Target, a type II toxin-antitoxin mRNA interferase toxin (RelE/StbE family) from unclassified Bacteroidota: MFQLVFTNKFKKDVKLLQKRGYDMTVLKNAILLLEENGTLSHSYKSHKLSGDYSGYWEAHLKPDWLMVWKYLEMEHEIWLTRTGTHADLF

Starting nanobody (VHH), numbered sequentially along the chain: QVQLVESGGGLVQAGGSLRLSCAASGISENLFYMAWYRQDPGKQRALVARITLGGSANYDDSVKGRFTISRDNAKNTVHLQMNSLKPEDTAVYYCNALSFDLMENYWGQGTQVTVSS

Here is the predicted structure of the unmutated complex.
Amino acid sequence: MFQLVFTNKFKKDVKLLQKRGYDMTVLKNAILLLEENGTLSHSYKSHKLSGDYSGYWEAHLKPDWLMVWKYLEMEHEIWLTRTGTHADLF
Amino acid sequence: QVQLVESGGGLVQAGGSLRLSCAASGISENLFYMAWYRQDPGKQRALVARITLGGSANYDDSVKGRFTISRDNAKNTVHLQMNSLKPEDTAVYYCNALSFDLMENYWGQGTQVTVSS
Repeated sequence: MFQLVFTNKFKKDVKLLQKRGYDMTVLKNAILLLEENGTLSHSYKSHKLSGDYSGYWEAHLKPDWLMVWKYLEMEHEIWLTRTGTHADLF
Repeated sequence: QVQLVESGGGLVQAGGSLRLSCAASGISENLFYMAWYRQDPGKQRALVARITLGGSANYDDSVKGRFTISRDNAKNTVHLQMNSLKPEDTAVYYCNALSFDLMENYWGQGTQVTVSS
């Protein structure tokens, strides 16, 4: 089982979305499911990223609301790295 | 201020039992998960048991069948029932909790468990 880690960049992203009035229960629920299951279901369209983001995973919390994470298997950690719109992240 | 306060450690003979408790204060939400780690001198903390908000528990193989983790979500309290204790269970045991509101992991001060042969 993996321990969740909130990166500094993720924390900044969350604060930005809070200021924009995003519903934080959406994010909290996704984080809880990721912590419980070690992954997210296909309903979140979770998948691996490629290119410059190789090794990262992405899920869609809403059509234009993404969460990005990385597994650190040797440390038994999941690093929550980014969240936000496509424009915020890419 | 978020604080994790452990209790229930002490000295016990091999084959005996202890119940560790950890209470979180200074936060109004349920924590995502709560866990127990232990640390031998000169080593990194190692996970002993973890329980999710939904009640799913996970154990290190060395304690499986002997230790039971449980939580009271209304009180943000986690317990570790340790049965059939062995000298190799001697360690400092740390409570750990993840808080979403503060986006941090929290650690208690540690409680010593000593199992004499």

The target site comprised an N-terminal strand (Q3, L4, F6) and helical residues between K11 and E36, with a hydrophobic centre flanked by charges. Binder F32 (CDR1) and L98, F100 and M103 (CDR3) covered this centre, while CDR2 lay against target M1, Q3, L32, E35 and E36. All structures and outcomes here came from prediction rather than measurement, and real binding may differ. Each mutant carried swaps in the binder and was compared with the parent, the best design up to that point.

F32T/S99Y scored below the parent. F32 had rested on target K28, I31 and L32, while S99 had grazed target F6. The mutant could not be placed reliably, so neither the lost ring at 32 nor the added bulk at 99 could be singled out.

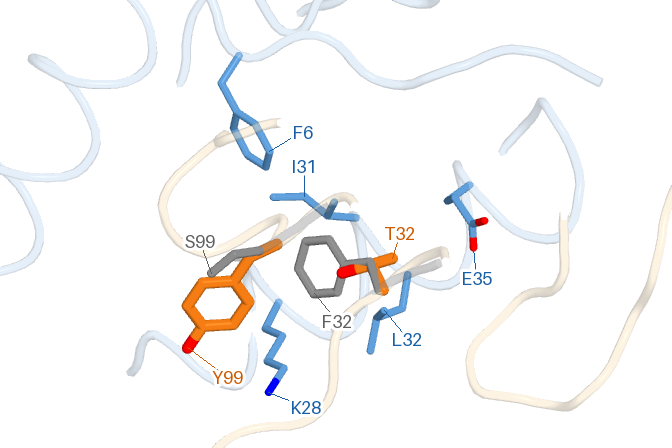
F32T/S99Y overlaid on the parent's pose near target F6, I31 and L32, with old side chains gray, new ones orange and target residues blue. Here and below, any dashes link polar atoms that lie close in one sampled model; some don't hold up in repeat predictions, and the text doesn't count them.

L98F/F100H was less likely to bind, by the model. L98 had touched target L4 and F6, and F100 had sat among target F6, L27, K28 and I31. Polar histidine may have suited this greasy patch poorly, but the pose was uncertain and the swaps came together.

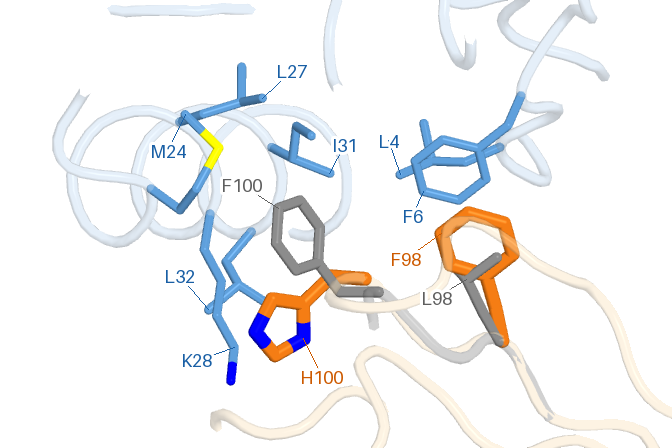
L98F/F100H overlaid on the parent's pose near target L4, F6, L27 and I31.

M103Q scored below the parent. Methionine had lain against target F6, K11 and V14, with a backbone hydrogen bond to K11. No dependable pose emerged with glutamine, suggesting that this parent relied on the hydrophobic contact.

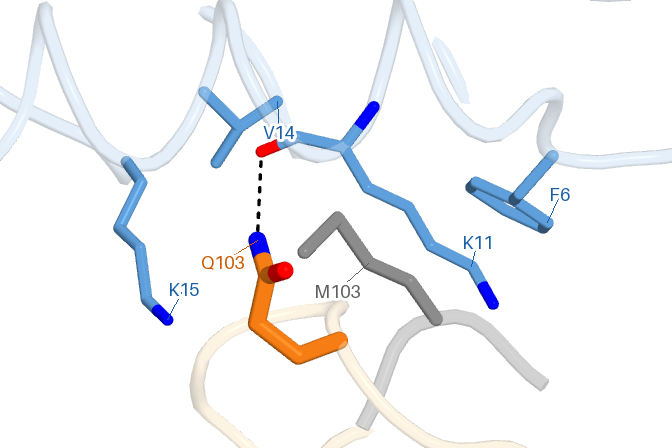
M103Q beside target F6, K11, V14 and K15.

G54R/L102E scored above the parent and replaced it. In CDR2, G54 had only brushed target E36, whereas the long arginine side chain reached target L32. Position 102 in CDR3 made no stable contact as either residue. The added packing may have helped, although the swaps were not separated.

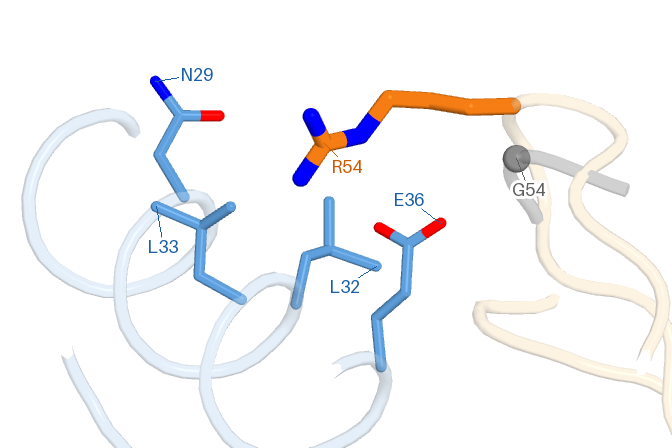
G54R beside target L32, L33 and E36.

M103Q, made on this parent, scored far below it. Methionine's contacts with target F6, K11 and V14 again gave way to an uncertain pose, so G54R/L102E had not made glutamine tolerable.

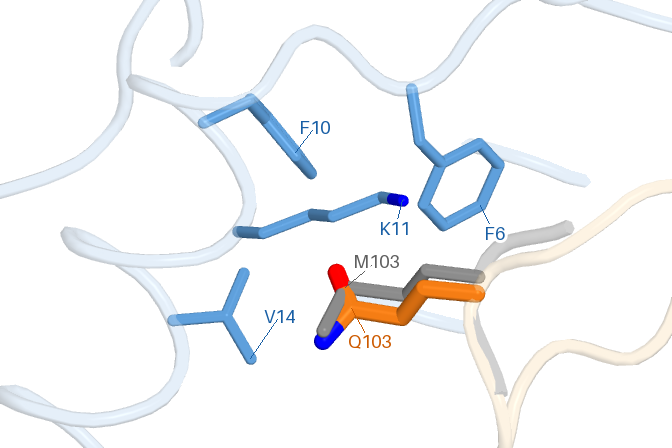
M103Q beside target F6, F10, K11 and V14.

F32Y/L98M was much less likely to bind, by the model. It added a hydroxyl to the ring lying on target K28, I31 and L32, and put a more flexible chain where leucine had met target L4 and F6. Either could have disturbed the packing, but the mutant had no trustworthy pose to inspect.

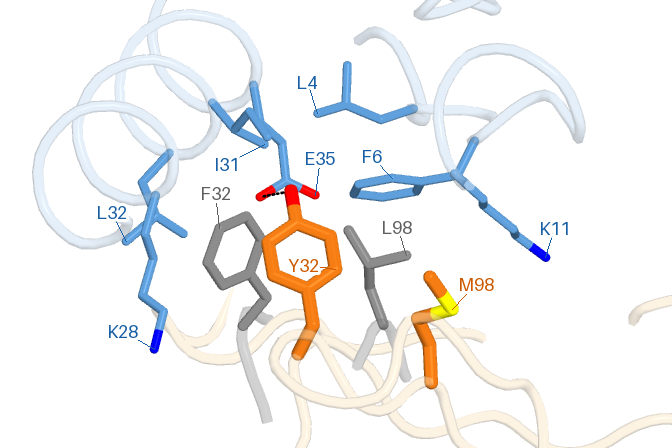
F32Y/L98M near target L4, F6, I31 and L32.

S99A fell far below the parent. Serine had made only glancing contact with target F6, which did not explain why the pose became uncertain. Its hydroxyl may have helped shape CDR3.

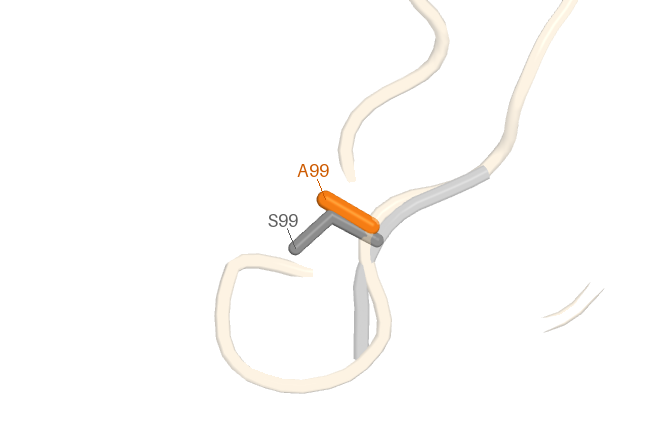
S99A overlaid on the parent's pose, with no target residue near enough to show.

L98F scored far above the parent and was carried forward. Leucine had touched target L4 and F6, whereas phenylalanine concentrated on F6, and the nanobody shifted. Binder F32 now also reached target F6, and T52 met target E35, which Y33 left. Binder R50 released target M1 and moved its hydrogen bond from the backbone of target F2 to that of L4. A cluster of aromatic rings around F6 plausibly seated the binder better.

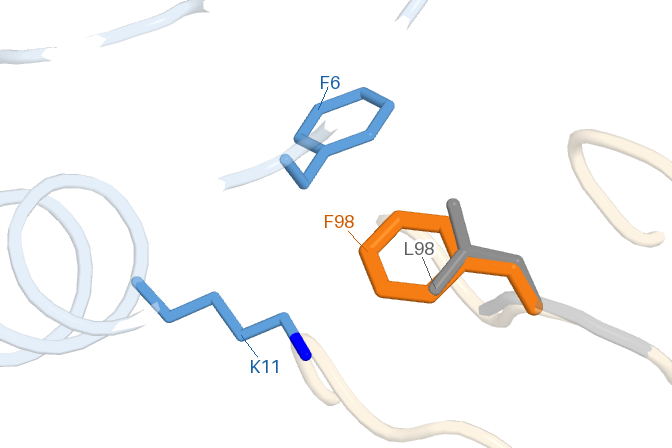
L98F beside target F6 and K11, with the parent overlaid on the mutant's pose.

R54Y/F98L scored far below the parent. R54, which by then formed a salt bridge with target E36, became a tyrosine resting on target L32. Leucine at 98 again touched target L4 and F6, the pose moved, and binder R50 lost its bond to the target L4 backbone. Undoing the previous gain was probably enough to account for the drop.

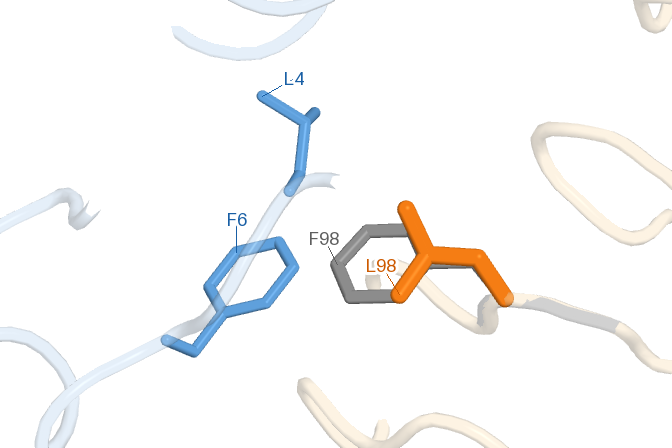
F98L beside target L4 and F6, with the parent overlaid on the mutant's pose.

F98I was much less likely to bind, by the model. Like leucine, isoleucine touched target L4 and F6, and the earlier arrangement returned: binder F32 left F6, and R50 went back to target M1 and F2. Hydrophobicity alone thus seemed insufficient at 98.

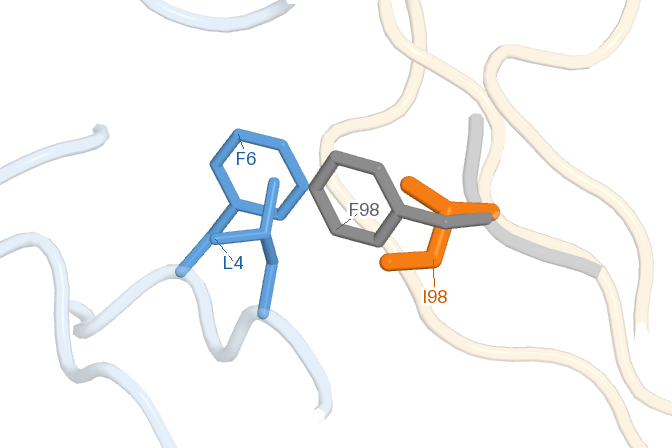
F98I beside target L4 and F6, with the parent overlaid on the mutant's pose.

F32M/D101P scored far below the parent. Methionine kept target K28, I31 and L32 but missed L4 and F6, which the ring had reached. In CDR3, proline lay against target Q18 and M24 but lacked the backbone hydrogen bond that D101 had made to Q18. Binder R50 also lost its bond to target L4. New contacts from Y33 and R50 to target E35 evidently did not compensate.

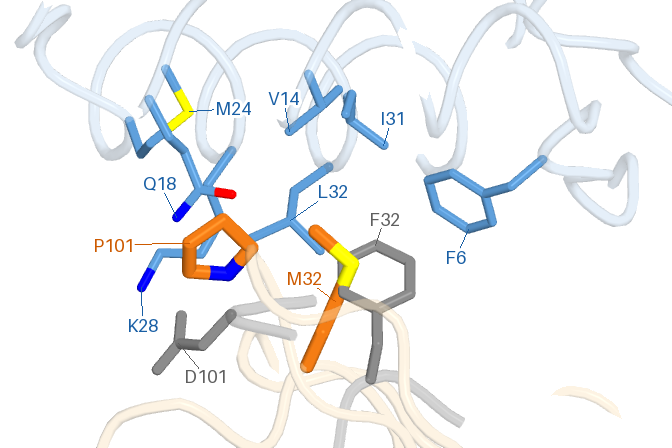
F32M/D101P near target F6, Q18, M24 and I31.

R54N scored about level with the parent, which was retained. The salt bridge to target E36 gave way to faint contacts with target L32, E35 and E36, suggesting that this charge pair contributed little.

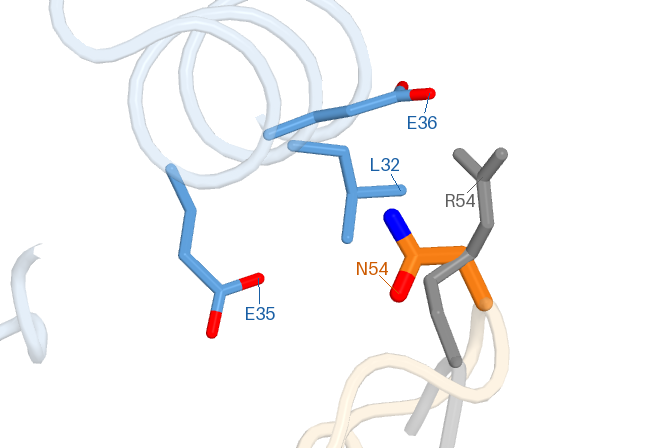
R54N beside target L32, E35 and E36.

M103Q, now alongside F98, scored above the parent and took its place. Glutamine gave up methionine's contact with target F6, kept K11 and V14, and added K15. Binder Y33 gained a hydrogen bond and R50 a salt bridge to target E35, while binder E104 lost its salt bridge to target K15. The same swap had twice scored lower alongside L98. With F98 and F32 covering F6, position 103 was perhaps free to favor a polar residue between the target's lysines.

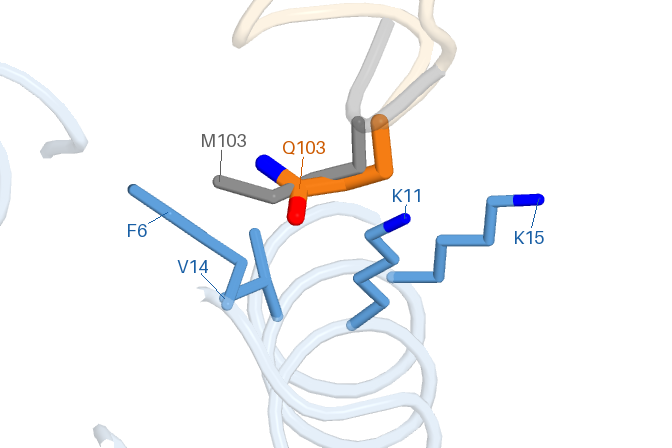
M103Q beside target F6, K11, V14 and K15.

R50L/S56Q, both in CDR2, scored below the parent. Arginine had touched target Q3, bonded to the L4 backbone and paired with E35; leucine made no lasting contact. Glutamine at 56 reached target E36, which serine had only skimmed. Binder N58 gained a hydrogen bond to target E35, but Y33 lost its own.

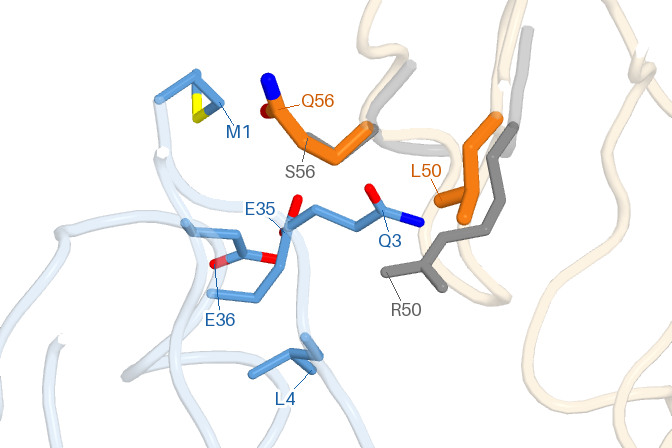
R50L/S56Q near target Q3, L4, E35 and E36.

R50G/T52S was far less likely to bind, by the model. Glycine kept none of arginine's contacts, and binder Y33 again left target E35. Position 52 traded packing on target L32 for a hydrogen bond to E35, apparently a poor substitute for what was lost.

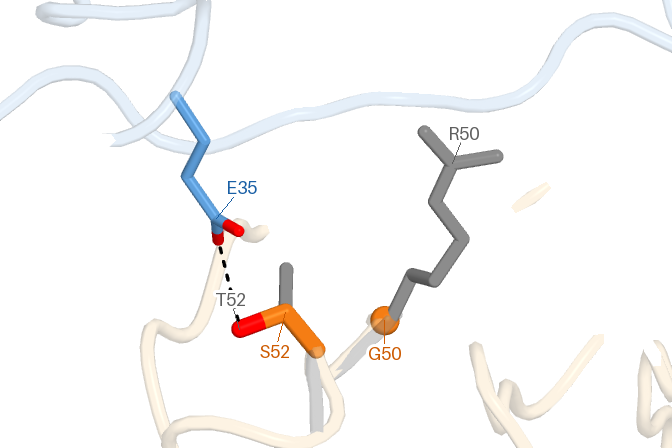
R50G/T52S near target E35, with the parent overlaid on the mutant's pose.

R50S scored far below the parent and yielded no reliable pose. This single swap showed that R50 mattered in its own right, probably because a short, neutral side chain could not bridge the target's strand and E35.

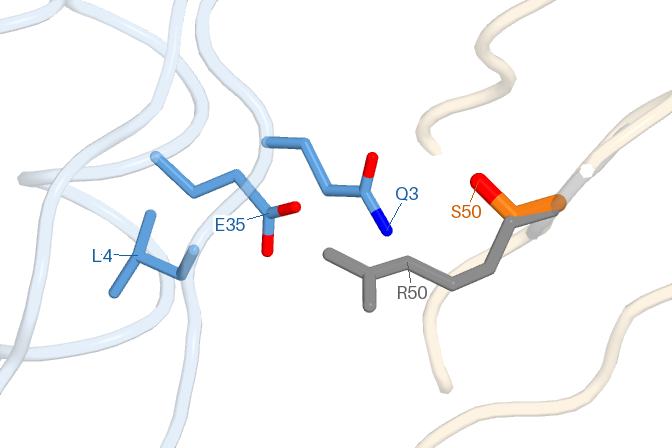
R50S overlaid on the parent's pose near target Q3, L4 and E35.

R50N/S56R fell far below the parent. Asparagine made no persistent contact, while the arginine at 56 lay against target M1 and E36. The pose shifted, and binder T52 left target L32. A positive charge elsewhere in CDR2 did not appear to replace R50.

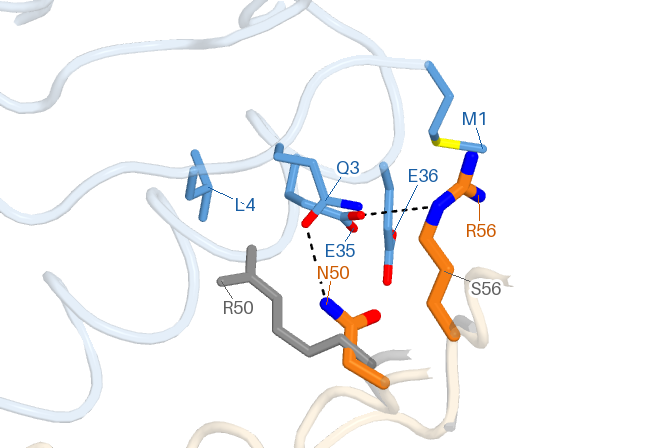
R50N/S56R near target M1, Q3, E35 and E36.

The best design, G54R/L98F/L102E/M103Q, scored far above the start and had a confidently predicted interface: QVQLVESGGGLVQAGGSLRLSCAASGISENLFYMAWYRQDPGKQRALVARITLRGSANYDDSVKGRFTISRDNAKNTVHLQMNSLKPEDTAVYYCNAFSFDEQENYWGQGTQVTVSS

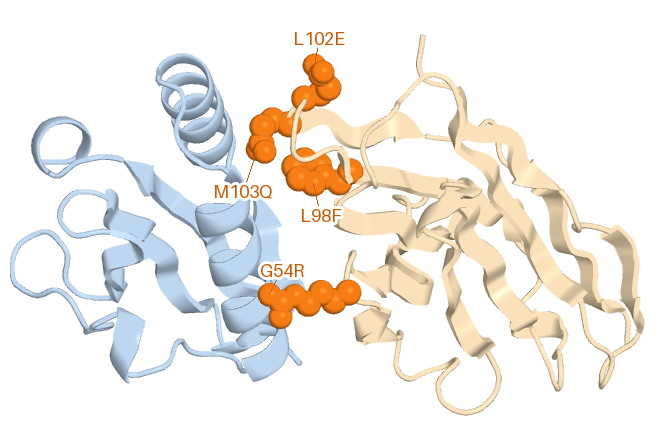
The final complex, with the target pale blue, the binder pale orange and side chains differing from the start as orange spheres.

Overall, the predictions favored aromatic cover of target F6 and the adjoining helical surface by binder F32, F98 and F100. The evidence was clearest at 98, where phenylalanine far outscored leucine and isoleucine; 32 and 100 were changed only in double mutants, all of which scored lower. At the polar edge, the model favored arginine at binder position 50, linking the target L4 backbone to E35, with Y33 also bonding to E35. It preferred glutamine at 103, near target K11 and K15, only once F98 was present, and accepted arginine or asparagine at 54. The changes to avoid, by these predictions, were an aliphatic residue at 98, a shorter, uncharged one at 50, and alanine in place of S99, despite how little that serine touched the target.